The target was a protein adenylyltransferase from Gammaproteobacteria.

Target sequence: MVDKYGVGQDPYTYSNSSTLINKLGIKDSVELSELENQISTLAIAEIDFKPAPYDFSYLCLLHEKLFGDLYQWAGKIRTISISKQDTRFCQPEFIQKEANKLFKQLSKKDFFEQLGFDDFCQEMAEFYIELNMVHPFREGNGRTQRLLFEHLAIDCGYNLSFEGTSKDQWIESNIRGCLDCNYQPMTEIFTRSLSPII

Starting minibinder sequence: GLTAMEVKKPFKKRMRKLQIEQTAAKEAGDKKTQERVKKEALDIYAELVEVLNNGDYTDKEISNVLRLIGYDLAEILK

Computed backbone of the complex, before any changes:
């Protein structure tokens, strides 16, 4: 869950509430969070693998496919500043430019296709952290980004699963990368989470 | 020896080169180049099939590789 950062009313929530406005009229934030997880899990089953190239519009398409049944703004860049704890994410007016820059860098590296395993893990971790700092959507950034990275991994010949990583390890690795530019904790997560497709 | 996925890597690089060329040909309206690129992509796919069948790979390993590069081929044939 990310918080609105800056002045003014949050246009994404119901009046005097932290609950996101949604297509089902759910006003309880815990109930919405549970349903959001169920809807996005079911939506993943309907999303076909797509090979590289990947760009920012593809990330937006994935978000729309995951959350379109629940949020009117699914697949669209947020219009407000958001933060999580001490991490302030990209300002709305710069999201498109910064995301395009990252995906252009990915394209110049041929979507990591030719890297050896250790370099692949390091590049995946760094790209993950850098893209996470953009955080283009009001919510659902993590699940959308993980799905993109699962596709990127398959395209390179690997299965990606974070099942062996605790929630605390995941949060700490993101914090070290985002706040300290220390990508090694995330690189270790990718190293144990990637396995060759047989 | 090489895994089936490692064998796939140079073929995927060749497919990517064709995808770039196909995109440019479509933007230019160059139908002759578009048809040549489709034929070359099919030939690359057939070559990979032969290499995998002549290697020491299980049917499942071959099927997985061919399914994945088949997505690249499908993009070119669109």
């Amino acid at each position: 869950m990310v918080d609105k950062y800056g002045v003014g009313q949050d246009p994404y929530t119901y009046s005097n509430s932290s609950t996101l406005i949604n297509k089902l009229g759910i006003k309880d934030s815990v109930e919405l969070s549970e349903l959001e997880n169920q809807i996005s899990t079911l939506a993943i089953a309907e999303i076909d693998f797509k090979p590289a190239p990947y760009d920012f519009s593809y990330l937006c398409l994935l978000h729309e496919k995951l959350f379109g049944d629940l949020y009117q703004w699914a697949g669209k860049i947020r219009t407000i500043s958001i933060s999580k704890q001490d991490t302030r994410f990209c300002q709305p007016e710069f999201i498109q430019k910064e995301a395009n820059k990252l995906f252009k860098q990915l394209s110049k590296k041929d979507f990591f296709e030719q890297l050896g395993f250790d370099d692949f893990c390091q590049e995946m971790a760094e790209f993950y952290i850098e893209l996470n700092m953009v955080h283009p959507f009001r919510e659902g950034n993590g699940r959308t980004q993980r799905l993109l990275f699962e596709h990127l991994a398959i395209d390179c010949g690997y299965n990606l699963s974070f099942e062996g990583t605790s929630k605390d390890q995941w949060i700490e690795s993101n914090i070290r990368g985002c706040l300290d530019c220390n990508y090694q904790p995330m690189t270790e997560i990718f190293t144990r989470s990637l396995s060759p497709i047989i | 020896g090489l895994t089936a996925m490692e064998v796939k890597k140079p073929f995927k690089k060749r497919m990517r080169k064709l995808q770039i060329e196909q995109t440019a040909a479509k933007e230019a309206g160059d139908k002759k180049t578009q048809e040549r690129v489709k034929k070359e992509a099919l030939d690359i796919y057939a070559e990979l099939v032969e290499v995998l069948n002549n290697g020491d790979y299980t049917d499942k390993e071959i099927s997985n590789v061919l399914r994945l590069i088949g997505y690249d081929l499908a993009e070119i044939l669109k």

All structures and binding effects described here came from computation, not from experiment.

## Candidate 1: position 5

The replacement was M to R at position 5, in the binder's first helix, where M5 had rested against target I197. In the model, it appeared to improve binding, and this candidate became the best design so far. R5 hydrogen-bonded to target Y158 and the backbone of C156 and G157, and lay against G157, Y158 and I198. Binder K8 gained contacts with target D155 and I198, and binder N64 with target I197. Arginine's hydrogen-bond donors, which methionine's side chain lacks, probably anchored the helix.

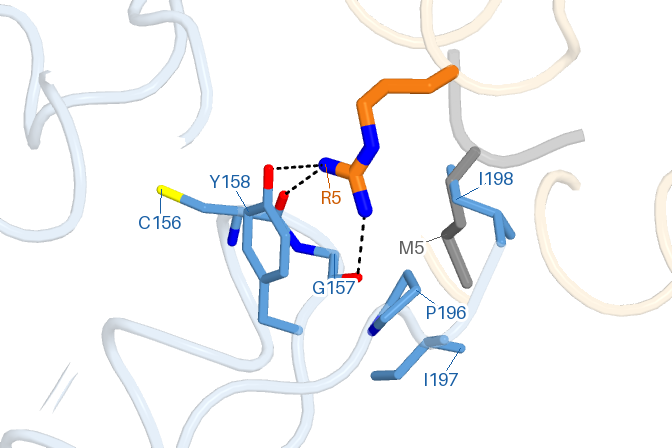
M (gray) to R (orange) at binder position 5, with target residues including C156, G157 and Y158 in blue. Only one of the repeated predictions is pictured each time, with dashes for its possible hydrogen bonds; the text follows the consensus of the predictions, so the two can differ.

## Candidate 2: position 64

N to D at position 64, in the third helix, changed a residue that touched target I197 and hydrogen-bonded to its backbone. Predicted binding became much weaker, and N64 stayed. No reliable binding pose emerged, perhaps because aspartate cannot donate a hydrogen bond as an amide can.

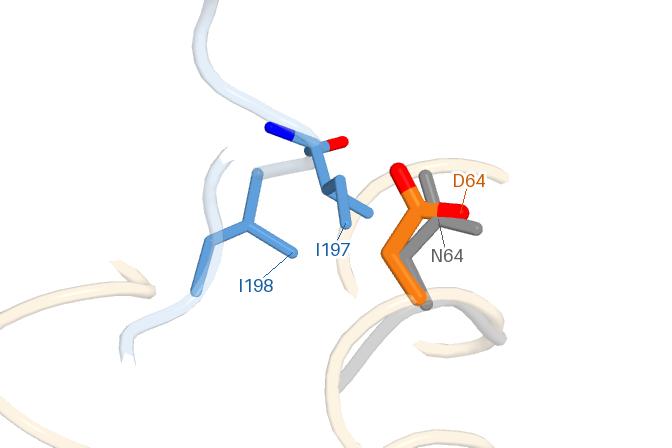
N to D at position 64, overlaid on the earlier pose beside target I197 and I198.

## Candidate 3: position 9

K to Q at position 9 altered a lysine that only grazed target E113, Q114 and L115. In silico, affinity was about the same, and the replacement was not kept. Q9 hydrogen-bonded to the backbone of target E113, while binder K8 lost its bond to the backbone of target D155. The two changes may have cancelled out.

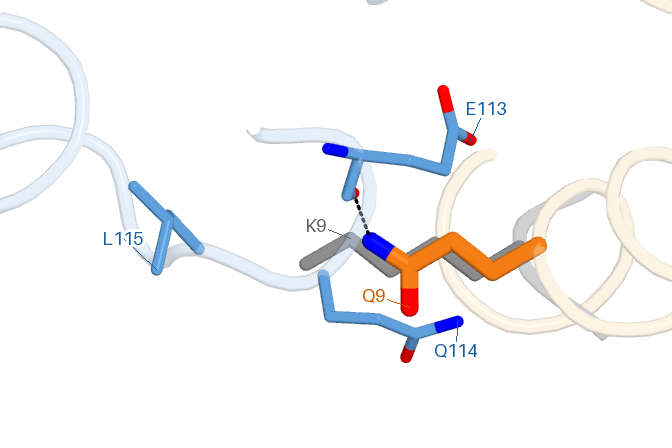
K to Q at position 9, with target E113, Q114 and L115.

## Candidate 4: position 5

R to I at position 5 replaced the arginine bonded to target C156, G157 and Y158. The modelled binder appeared worse at binding, so R5 remained. I5 touched only target P196, and the contacts that binder K8 and N64 had gained in candidate 1 disappeared. A new backbone hydrogen bond between binder K9 and target Q114 apparently could not offset the lost network.

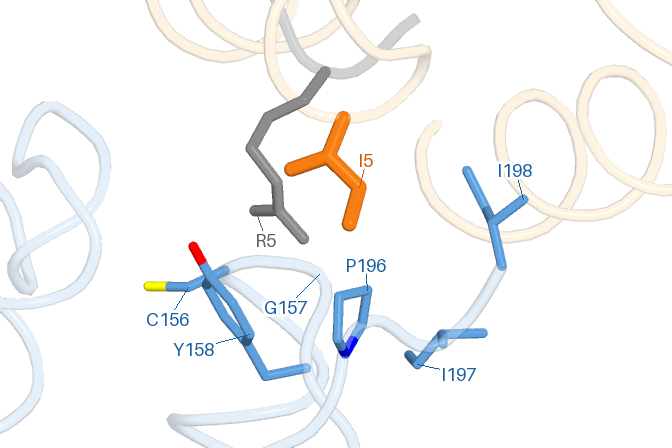
R to I at position 5, with target C156 to Y158 and P196 to I198.

## Candidate 5: position 71

Y to M at position 71 changed a third-helix residue that lay against target F49 and P51. It made computed binding far weaker and was dropped. The binder could not be placed with confidence, suggesting that a flexible chain was a poor substitute for a flat ring against those two target rings.

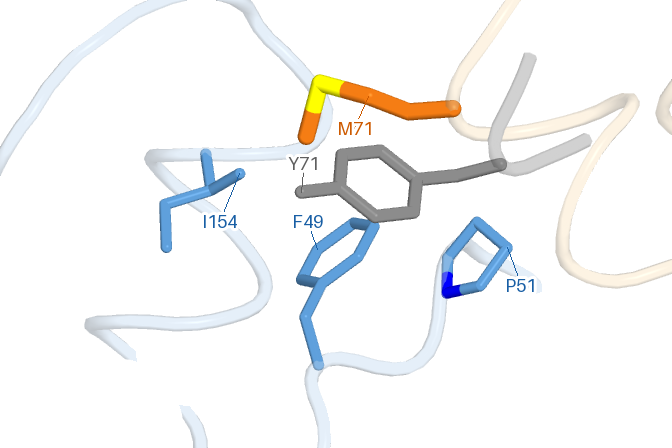
Y to M at position 71, with target F49, P51 and I154.

## Candidate 6: position 4

A to M at position 4 enlarged a residue that just brushed target I198. Affinity fell sharply in silico, and A4 was retained. There was no dependable pose to inspect, but the longer side chain may have crowded the target's C-terminus.

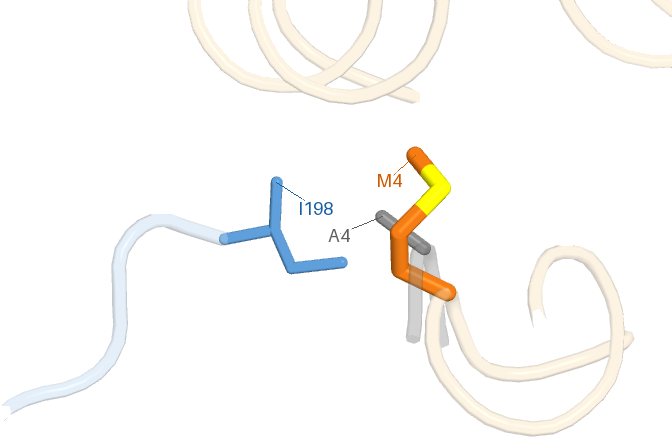
A to M at position 4, overlaid on the earlier pose beside target I198.

## Candidate 7: positions 5 and 72

This candidate combined R to I at position 5 with D to V at position 72. R5 had bonded to target C156, G157 and Y158, while D72 sat near the like charge of target D155. In the model, the pair appeared to leave binding far worse, with no convincing pose, and was rejected. I5 alone had done less harm, so V72 probably added to the loss despite removing a possible repulsion.

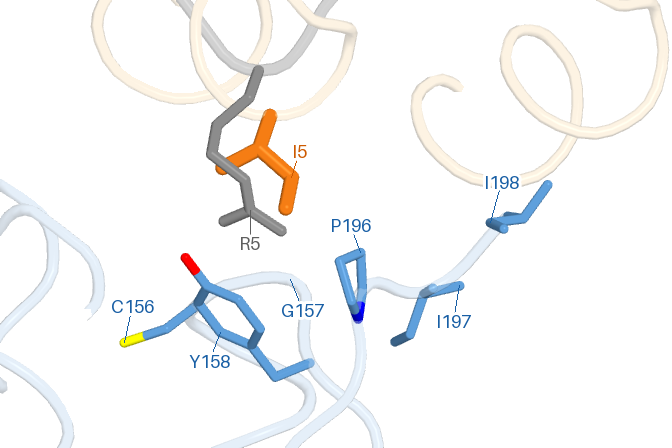
R to I at position 5, with target residues including G157, Y158 and P196.

## Candidate 8: position 68

L to W at position 68 replaced a leucine nestled against target I197 and I198. It made predicted binding much weaker, and L68 stayed. The complex had no well-defined arrangement, plausibly because the bulky indole did not fit where leucine had.

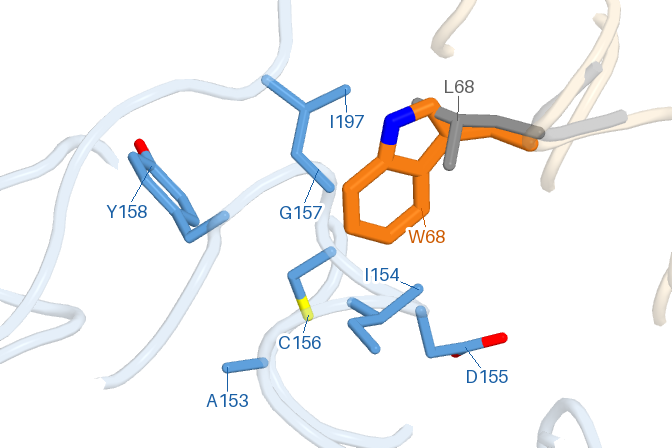
L to W at position 68, overlaid on the earlier pose with target A153 to Y158 and I197.

## Candidate 9: position 75

E to I at position 75 changed a glutamate in contact with target P51. Computed affinity dropped steeply, and the replacement was discarded. No trustworthy pose remained. Glutamate may have suited the nearby positive charge of target K50, although their salt bridge in the starting design was absent from the best design so far.

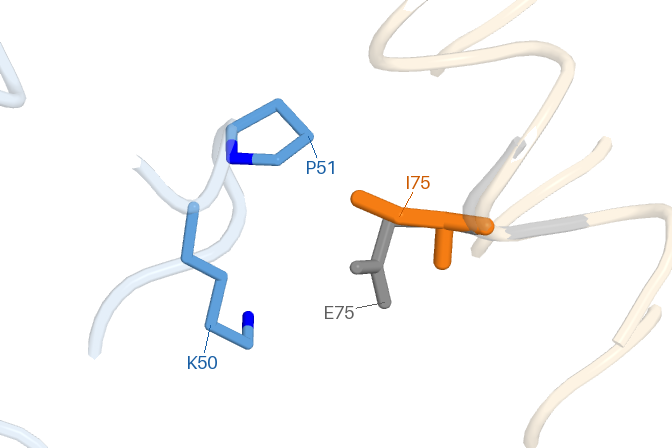
E to I at position 75, overlaid on the earlier pose with target K50 and P51.

## Candidate 10: positions 5 and 71

R to M at position 5 came with Y to F at position 71. R5 had bonded to target C156, G157 and Y158, and Y71 had leaned on target F49 and P51. The modelled binder appeared far worse at binding, and neither replacement was kept. It found no clear pose, whereas the starting design had one with M5. Losing the tyrosine hydroxyl may therefore have mattered, though F71 was never tried alone.

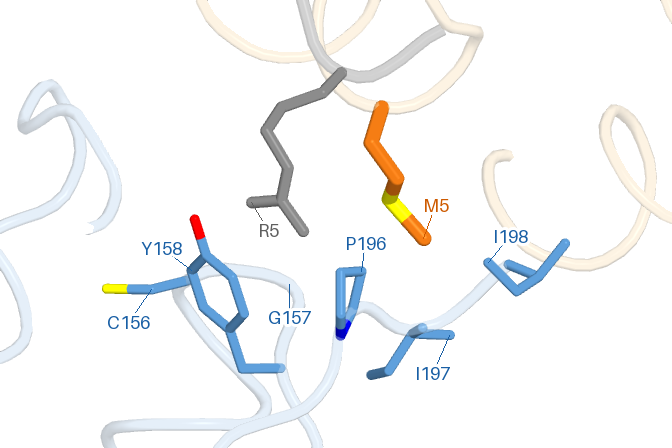
R to M at position 5, with target residues including C156, Y158 and I197.

## Candidate 11: position 16

R to K at position 16 altered an arginine that formed salt bridges with target D110 and D155, bonded to the D110 backbone and touched F111. Predicted binding became far weaker, so R16 remained. The pose was uncertain. Charge alone seemed insufficient, as lysine lacks the broad guanidinium group that can engage several partners at once.

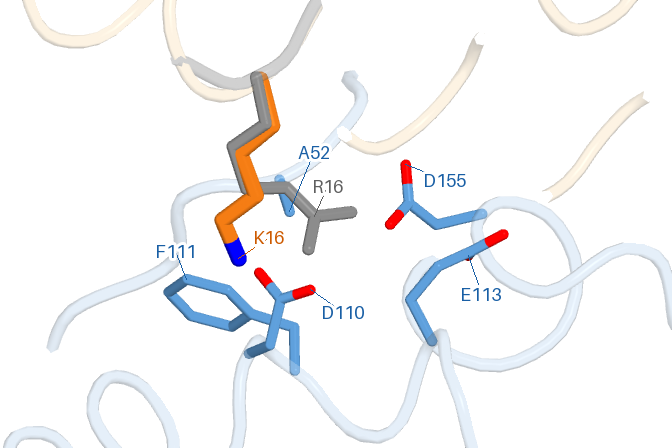
R to K at position 16, overlaid on the earlier pose with target residues including D110, F111 and D155.

## Candidate 12: position 13

K to R at position 13 changed a lysine that scarcely reached target Q114. In silico, affinity was essentially unaltered, and K13 stayed. R13 settled against Q114, but this contact apparently added little.

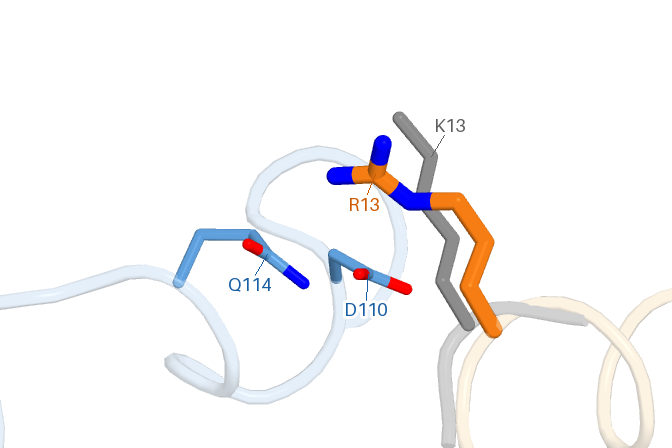
K to R at position 13, with target D110 and Q114.

## Candidate 13: positions 42 and 60

L to R at position 42, in the second helix, was paired with K to S at position 60, in the third. Neither old residue touched the target consistently. In the model, the pair appeared to improve binding, and this became the best design so far. The new residues made no lasting target contacts either, so contacts did not explain the gain, and neither replacement could be credited alone.

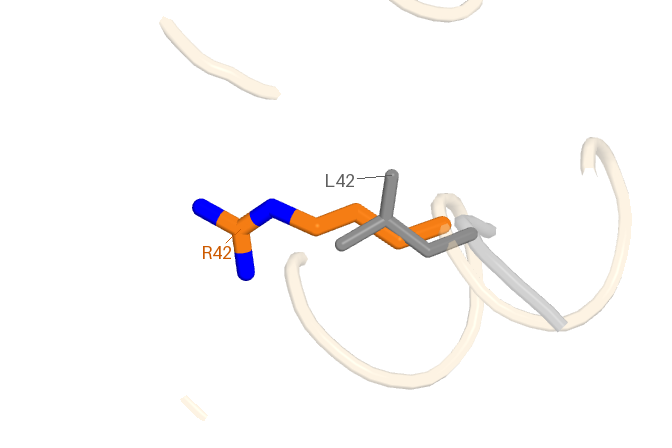
L to R at position 42, with no target residue near enough to be drawn.

## Candidate 14: position 68

L to V at position 68 shortened the side chain lying against target I197 and I198. It made computed binding much weaker and was dropped. No reliable pose formed. Since tryptophan had also fared badly, the site probably required leucine's size and shape as well as its hydrophobicity.

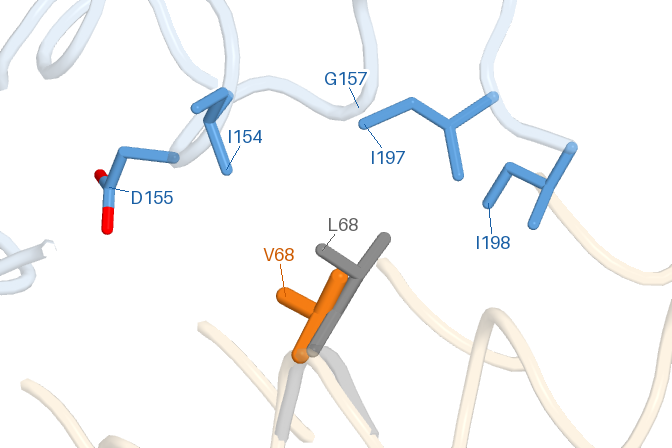
L to V at position 68, overlaid on the earlier pose with target residues including I197 and I198.

## Candidate 15: position 71

Y to M at position 71 was tried again, now alongside binder R42 and S60, with Y71 still meeting target F49 and P51. Predicted affinity fell greatly, and Y71 was retained. The binder again lacked a definite pose, suggesting that it still depended on the tyrosine.

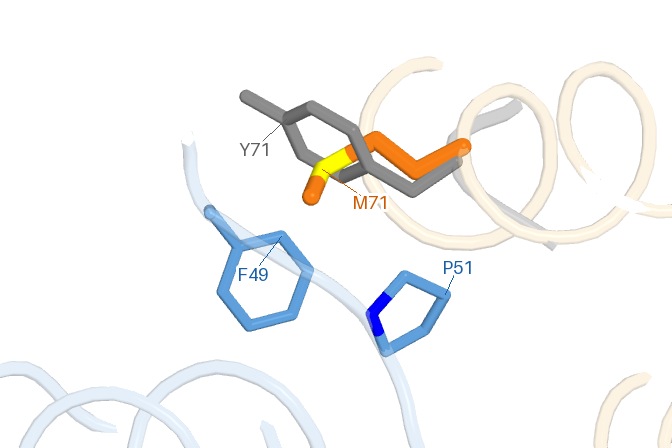
Y to M at position 71, overlaid on the earlier pose with target F49 and P51.

## Candidate 16: positions 8 and 64

K to E at position 8 accompanied N to E at position 64. K8 had formed a salt bridge with target E113, bonded to the D155 backbone and touched I198, while N64 had bonded to the backbone of target I197. The modelled binder appeared far worse at binding, with no credible pose, and both replacements were discarded. E8 may have repelled the target's acidic residues, and E64 lacked an amide donor, but these effects were not separated.

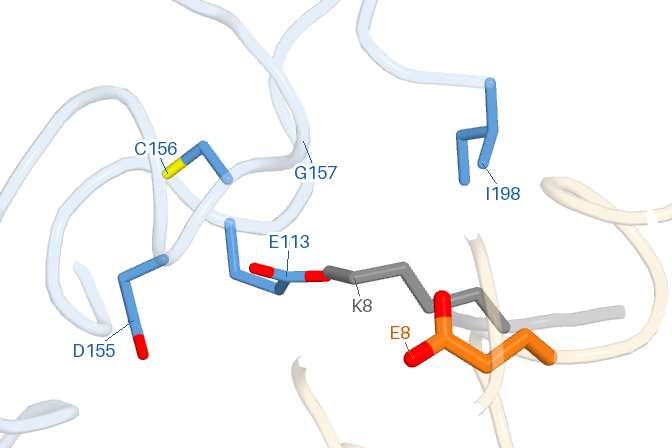
K to E at position 8, overlaid on the earlier pose with target residues including E113 and D155.

## Candidate 17: position 8

K to F at position 8 replaced the same lysine, which contacted target E113, D155 and I198. It made predicted binding far stronger and was kept. F8 lay against target C156, G157 and I198. Binder K9 gained backbone hydrogen bonds with target Q114 and L115, binder R5 regained its bond to target Y158, and binder R16 lost its salt bridge to target D110. A flat ring covering the exposed backbone around a glycine probably outweighed lysine's polar contacts.

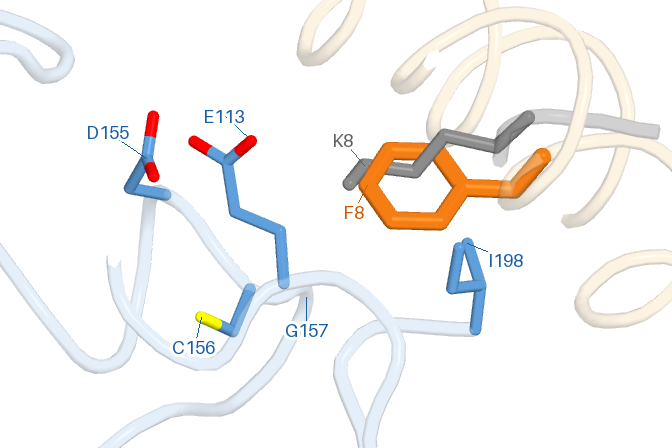
K to F at position 8, with target E113, D155, C156, G157 and I198.

## The final design

Candidate 17 was the best overall and was predicted to bind far better than the starting design. It carried M to R at position 5, K to F at position 8, L to R at position 42 and K to S at position 60.

Final sequence: GLTAREVFKPFKKRMRKLQIEQTAAKEAGDKKTQERVKKEARDIYAELVEVLNNGDYTDSEISNVLRLIGYDLAEILK

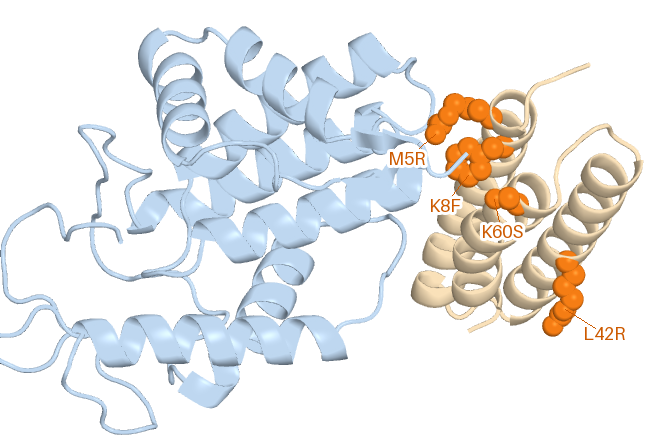
The final complex, with the target pale blue, the binder pale orange and side chains that differ from the start as orange spheres.

## What the target wanted

On the binder's first helix, the predictions favored arginine at position 5 to hydrogen-bond with target C156 to Y158, and an aromatic ring at position 8 against target C156, G157 and I198. Binder K12 and R16 paired with acidic target E113 and D155, with arginine strongly preferred over lysine at position 16.

On the third helix, they favored an amide at position 64 for the backbone of target I197, leucine at 68 against target I197 and I198, tyrosine at 71 against target F49 and P51, and glutamate at 75 beside target P51.

The predictions argued against hydrophobic residues at binder positions 5 and 75, a long side chain at 4, an acid at 64, resizing L68 and giving up Y71. Valine at 72 and glutamate at 8 also looked unfavorable, although each was tried only with another replacement.